# Mutating a nanobody against a Clostridium DUF4280 protein

The target was a DUF4280 domain-containing protein from Clostridium. The nanobody's site on it was made of loops, with a cluster of hydrophobic side chains among charged and polar ones.

Target sequence: MAMTYVVDGAKIKCSKAIGESTLKKSDEWNLELHDKKMLTVADNKPDENVVPFKMCTSSKNPKVKESGNNQAPCKPVILKKWAKGKTDVYLKGELALNSECILSCMYGGIIKIIDDGQSE

Starting nanobody: EVQLVESGGGLVEAGGSLRLSCVASGLTSDNFAMAWFRQVPGQEREFVSHISWRTGDAYYADSVKGRFTISRDNAKNAMYLQMNELKPDDTAVYYCAAQQFTSSRSSHGRVQTFWGQGTQVTVSS

Every structure and outcome here was predicted by computer, and none was measured. Numbering runs sequentially along each chain, without an antibody scheme.

In the starting model, CDR3 laid F101 against target L31, L33, M38 and L91, while its H108 reached target T4, D116 and Q118. CDR2 and the framework met target Y90, K92 and G93. Each design was made from the template, meaning the best design up to that point.

## H to R at position 108

Changing H to R at position 108 made the modelled interface deteriorate. The histidine had rested on target T4 and Q118 and hydrogen-bonded to D116. Arginine can pair with aspartate, but this design could not be docked reliably, leaving the cause unclear.

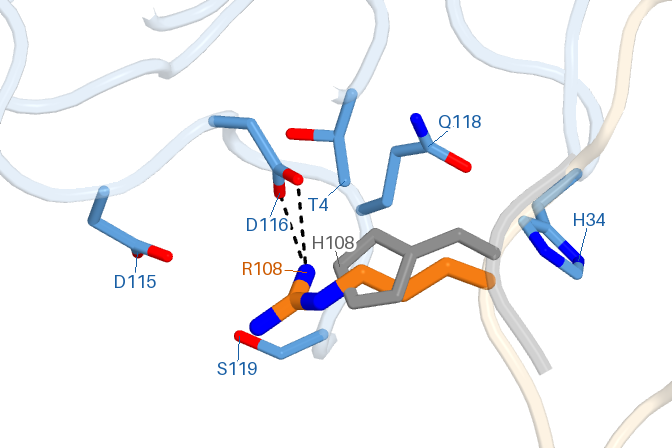
H to R at position 108, with the old side chain gray, the new one orange, and target residues including T4, D116 and Q118 blue. Each close-up shows one of several predicted models, with close polar atoms joined by dashes; the discussion ignores those that don't recur across predictions.

## F to M at position 101, T to S at 102, G to Y at 109

The modelled interface deteriorated with these three CDR3 mutations, and no dependable pose emerged. Binder F101 had covered the hydrophobic cluster, T102 had grazed target L33, and the G109 backbone had bonded to target Q118. Losing one ring or adding another might have hurt, but the effects could not be separated.

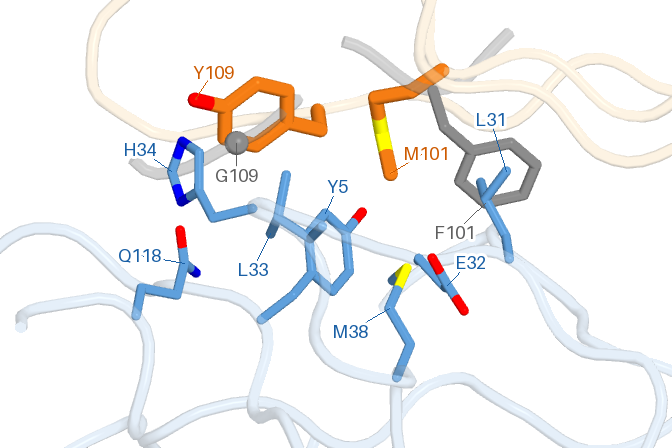
F to M at position 101 and G to Y at 109, with target L31, L33, M38 and Q118.

## G to D at position 109

On its own, G to D at position 109 caused the modelled interface to deteriorate. Glycine had made a backbone hydrogen bond to target Q118, whereas the mutant had no convincing placement. Such a close approach may leave little room for a charged side chain.

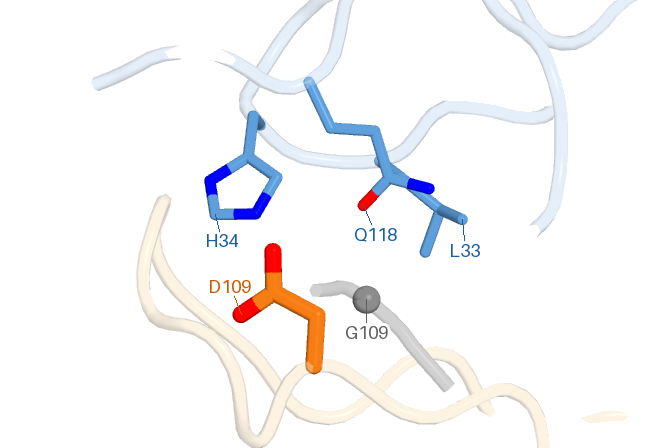
G to D at position 109, overlaid on the template's pose, with target L33, H34 and Q118.

## Y to R at position 59, S to N at 104

With this pair, the modelled interface deteriorated and the pose became uncertain. Binder Y59 had leaned on target K92 and hydrogen-bonded to it, while S104 had only brushed target H34. Placing arginine beside a lysine could have introduced repulsion, though neither mutation was tested alone.

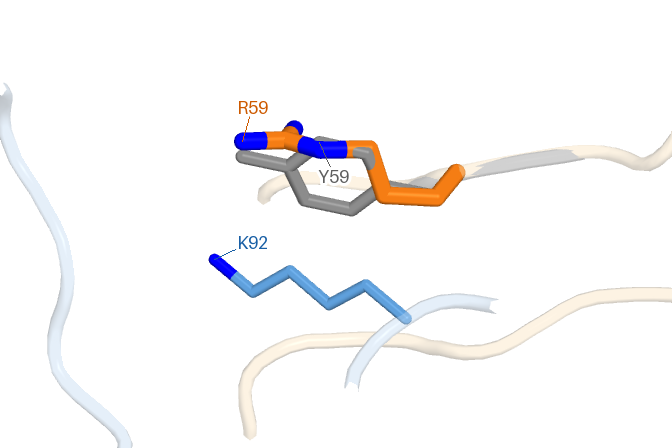
Y to R at position 59, overlaid on the template's pose, with target K92.

## H to I at position 50, T to I at 102, G to D at 109

Together, these mutations made the modelled interface deteriorate. Binder H50 had sat against target L31 and K92, T102 near target L33, and G109 at target Q118; the new contacts could not be assigned. Aspartate at 109 had already hurt by itself, so the result said little about either isoleucine.

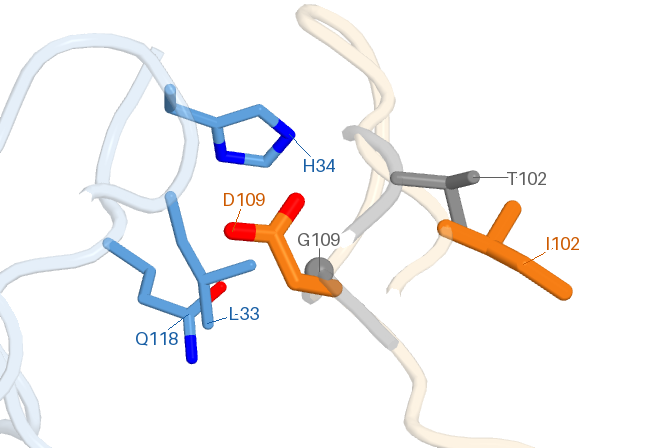
G to D at position 109 and T to I at 102, with target L33, H34 and Q118.

## F to D at position 101, R to S at 105

The modelled interface deteriorated after this double mutation, leaving no trustworthy pose. Binder R105 had scarcely reached target E120, whereas F101 had lain among leucines and a methionine. Burying a carboxylate there is costly, which made position 101 the likelier culprit.

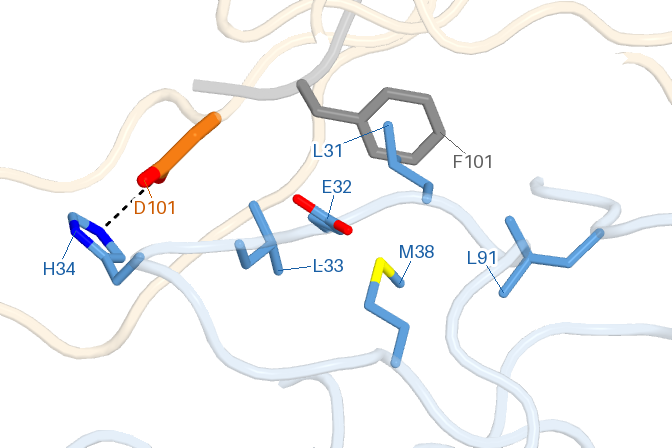
F to D at position 101, with target L31, L33, M38 and L91.

## A to L at position 33, S to N at 52, H to R at 108

This combination improved the modelled interface and became the template. Binder R108 kept the contacts with target T4 and Q118 and formed a salt bridge with D116. In CDR1, binder L33 lightly touched target Y90 as well as L31, while binder N52 gave up serine's hydrogen bond to target N30.

Elsewhere, binder H50 traded packing on target K92 for a bond to its backbone, binder Q99 switched from the backbone of target Y90 to that of D88, and binder V111 left target M38. Since arginine alone had hurt, one or both companion mutations presumably shifted the fit enough to accommodate it.

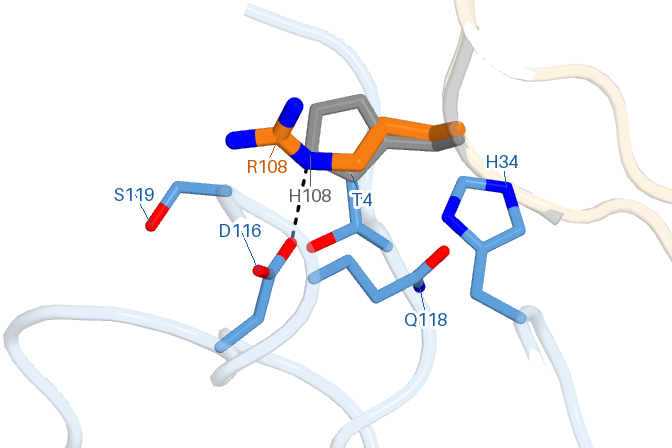
H to R at position 108, with target T4, D116 and Q118.

## R to L at position 108

After R to L at position 108, the modelled interface deteriorated sharply and the nanobody had no reliable placement. Leucine cannot form a salt bridge or side-chain hydrogen bond with target D116, which suggested that this polar corner needed more than hydrophobic packing.

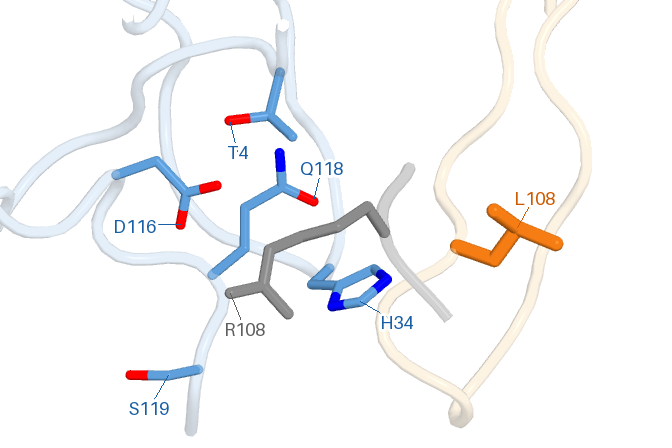
R to L at position 108, overlaid on the template's pose, with target T4, D116 and Q118.

## Y to G at position 59

Y to G at position 59 improved the modelled interface and was carried forward. Tyrosine had pressed on target K92, whereas glycine only skimmed K92 and G93. Meanwhile, binder F37 reached target D88, and binder H50 gained packing and a backbone hydrogen bond at target Y90. Removing the ring may have let this face settle closer.

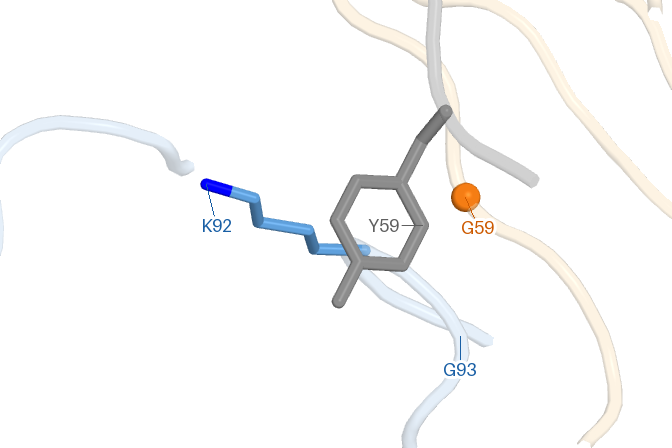
Y to G at position 59, with target K92 and G93.

## Q to Y at position 99

The modelled interface deteriorated badly with Q to Y at position 99. Glutamine had hydrogen-bonded to the backbone of target D88, and the mutant yielded no credible pose. A large, rigid ring probably could not reproduce that bond in the same space.

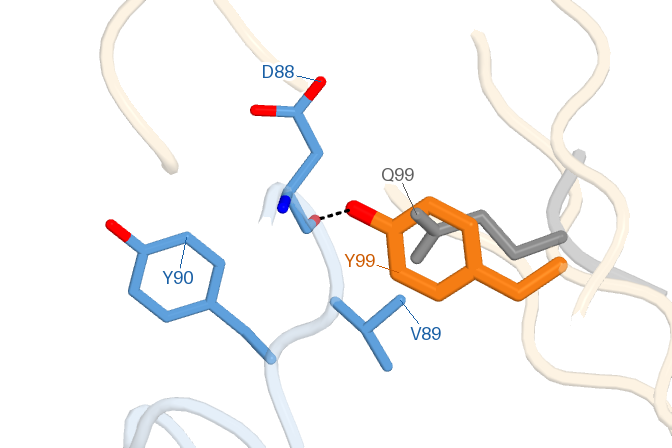
Q to Y at position 99, with target D88, V89 and Y90.

## G to F at position 59

Going from G to F at position 59 made the modelled interface deteriorate. Phenylalanine packed against target K92 and G93, but binder F37 lost target D88, and binder H50 lost its packing and bond at target Y90. These were the very contacts gained with glycine, supporting the idea that a ring here propped the surfaces apart.

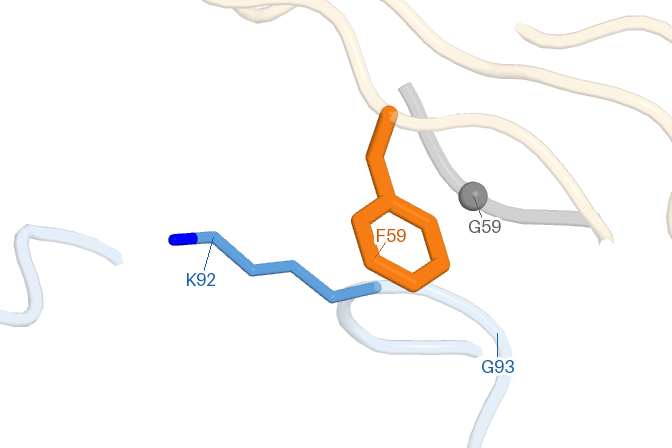
G to F at position 59, with target K92 and G93.

## A to T at position 58

A to T at position 58 left the modelled interface essentially unchanged and was not kept. Both residues made only glancing contact with target K92, so the hydroxyl apparently had little to offer.

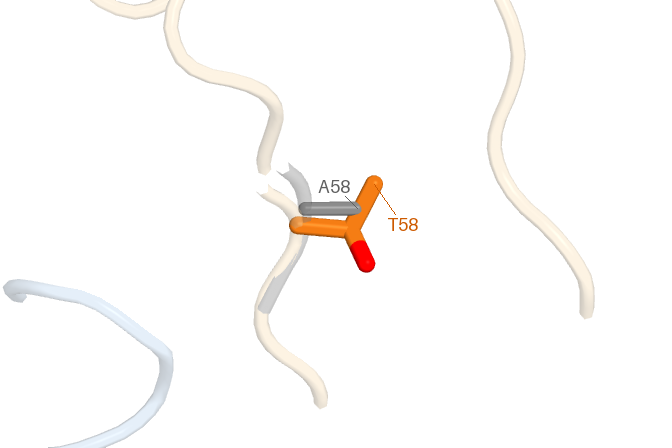
A to T at position 58, with no target residue near enough to draw.

## S to T at position 107

The modelled interface held steady with S to T at position 107, and the template kept serine. Either residue bonded to target H34 through its own backbone, which probably explained the tolerance for an extra methyl group.

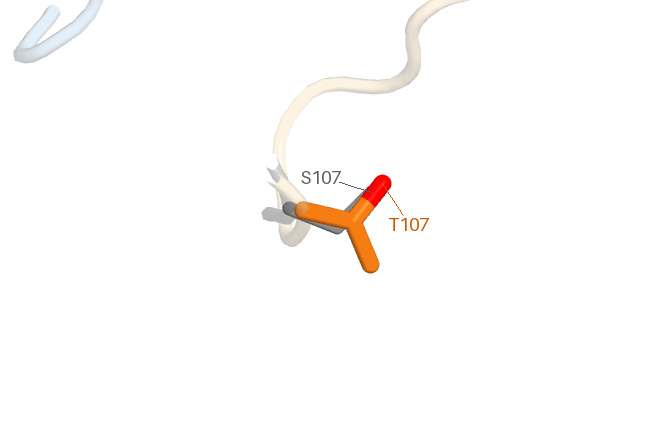
S to T at position 107, with no target residue within drawing range.

## F to D at position 101

As a single mutation, F to D at position 101 made the modelled interface deteriorate severely. In this template the ring had touched target L31, L33, M38, V89 and L91; aspartate retained only L33. It bonded to the backbone of target H34, but binder S103 lost its hold there and binder F37 left target D88. New CDR1 and CDR2 contacts with target W29, E32 and K92 evidently did not compensate.

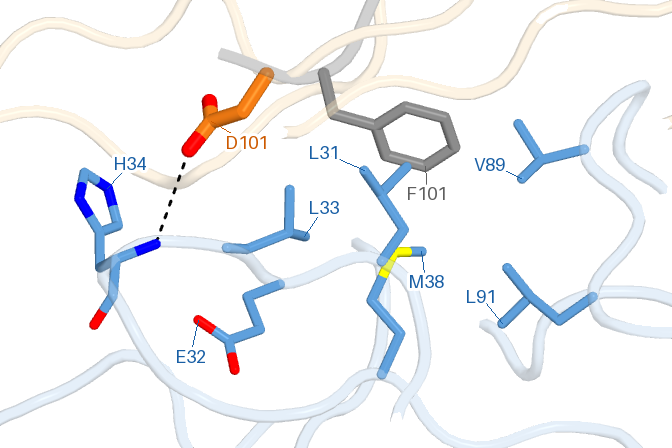
F to D at position 101, with target L31, L33, H34, M38, V89 and L91.

## F to Q at position 101

With F to Q at position 101, the modelled interface again deteriorated greatly. Glutamine packed only against target L33. Binder V111 picked up target L31 and M38, but binder F37 and H50 lost contacts at target D88, Y90 and G93. Because glutamine is neutral, lost hydrophobic coverage seemed a better explanation for both mutants than charge alone.

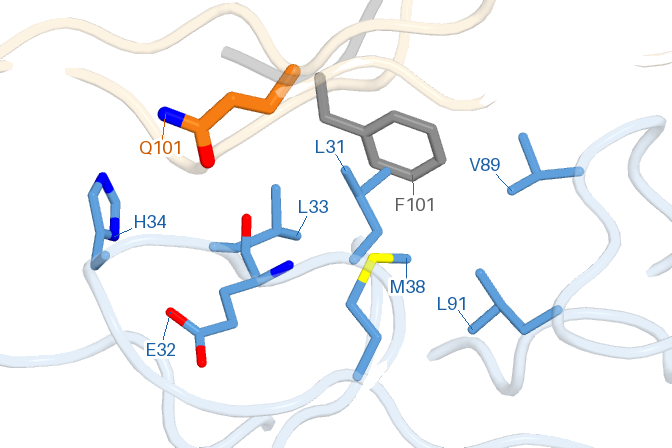
F to Q at position 101, with target L31, L33, M38, V89 and L91.

## S to G at position 106

S to G at position 106 improved the modelled interface and entered the template. Neither residue touched the target consistently, so the contacts did not explain the gain. Glycine may have eased a turn in CDR3.

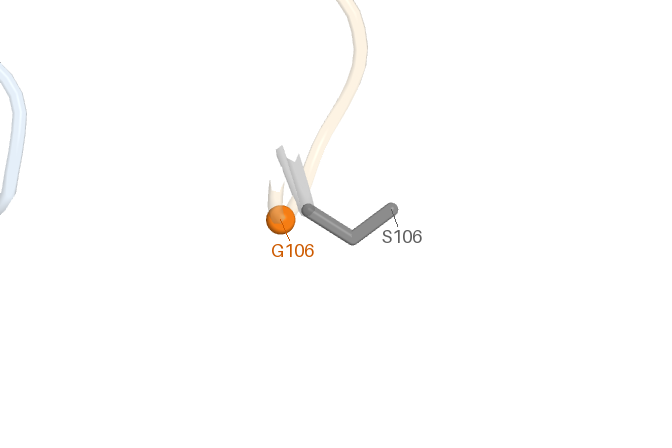
S to G at position 106, with no target residue close enough to show.

## R to I at position 54, F to L at 101, R to H at 108

The modelled interface deteriorated steeply under these mutations, and no pose could be trusted. Binder R54 had only grazed target N30, but F101 had covered the hydrophobic cluster and R108 had paired with target D116. The smaller leucine and the mostly neutral histidine were both plausible causes, and neither was isolated.

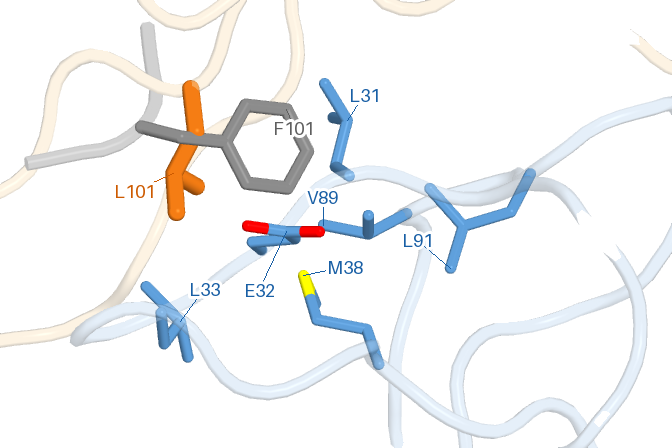
F to L at position 101, with target L31, L33, M38, V89 and L91.

## G to N at position 59, T to I at 102

These two mutations improved the modelled interface, and both were kept. Binder N59 rested against target K92, while I102, like threonine before it, only brushed target L33. Framework R45 gained a salt bridge with target D88, and the binder's G109 backbone bonded to target H34. In exchange, binder L33 eased off target L31, binder F101 left target V89, and binder H50 lost its bond to target Y90. Asparagine may have been small enough to reach K92 without obstructing the fit, but the credit belonged to the pair.

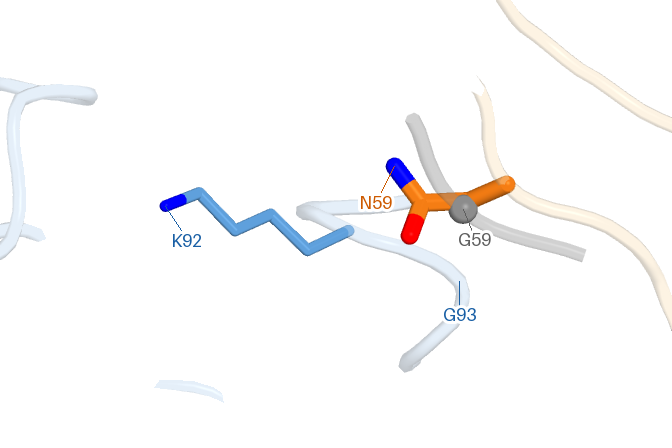
G to N at position 59, with target K92 and G93.

## The resulting nanobody

That last design was the best overall, with a modelled interface greatly improved over the start. It carried the new residues L33, N52, N59, I102, G106 and R108.

Final sequence: EVQLVESGGGLVEAGGSLRLSCVASGLTSDNFLMAWFRQVPGQEREFVSHINWRTGDANYADSVKGRFTISRDNAKNAMYLQMNELKPDDTAVYYCAAQQFISSRGSRGRVQTFWGQGTQVTVSS

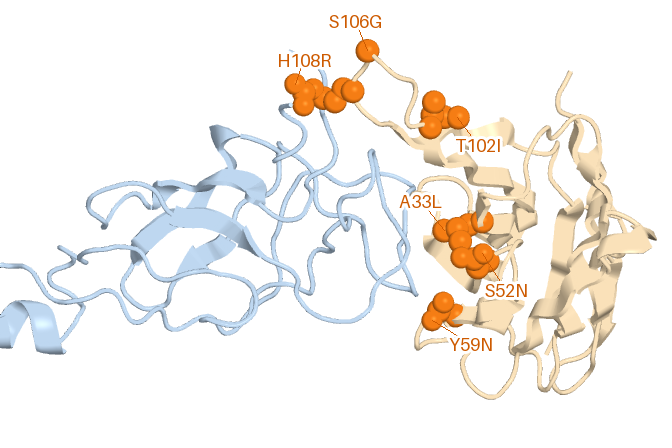
The whole final complex, with the target pale blue, the binder pale orange, and side chains that differ from the start as orange spheres.

## What this target wants from a binder

The predictions favored phenylalanine at binder position 101, spread over target L31, L33, M38 and L91. They also favored glutamine at 99 for the backbone of target D88, and arginine at 108 for target D116, although arginine came out ahead only alongside binder L33 and N52.

Binder F37, R45, F47 and H50 held the target stretch from D88 to G93, while binder S103, S107 and G109 hydrogen-bonded to target H34. The preferred models kept position 59 small, as glycine or asparagine, and had glycine at 106 and 109. They argued against polar or acidic residues at 101, leucine at 108, tyrosine at 99, aspartate at 109 and an aromatic ring at 59.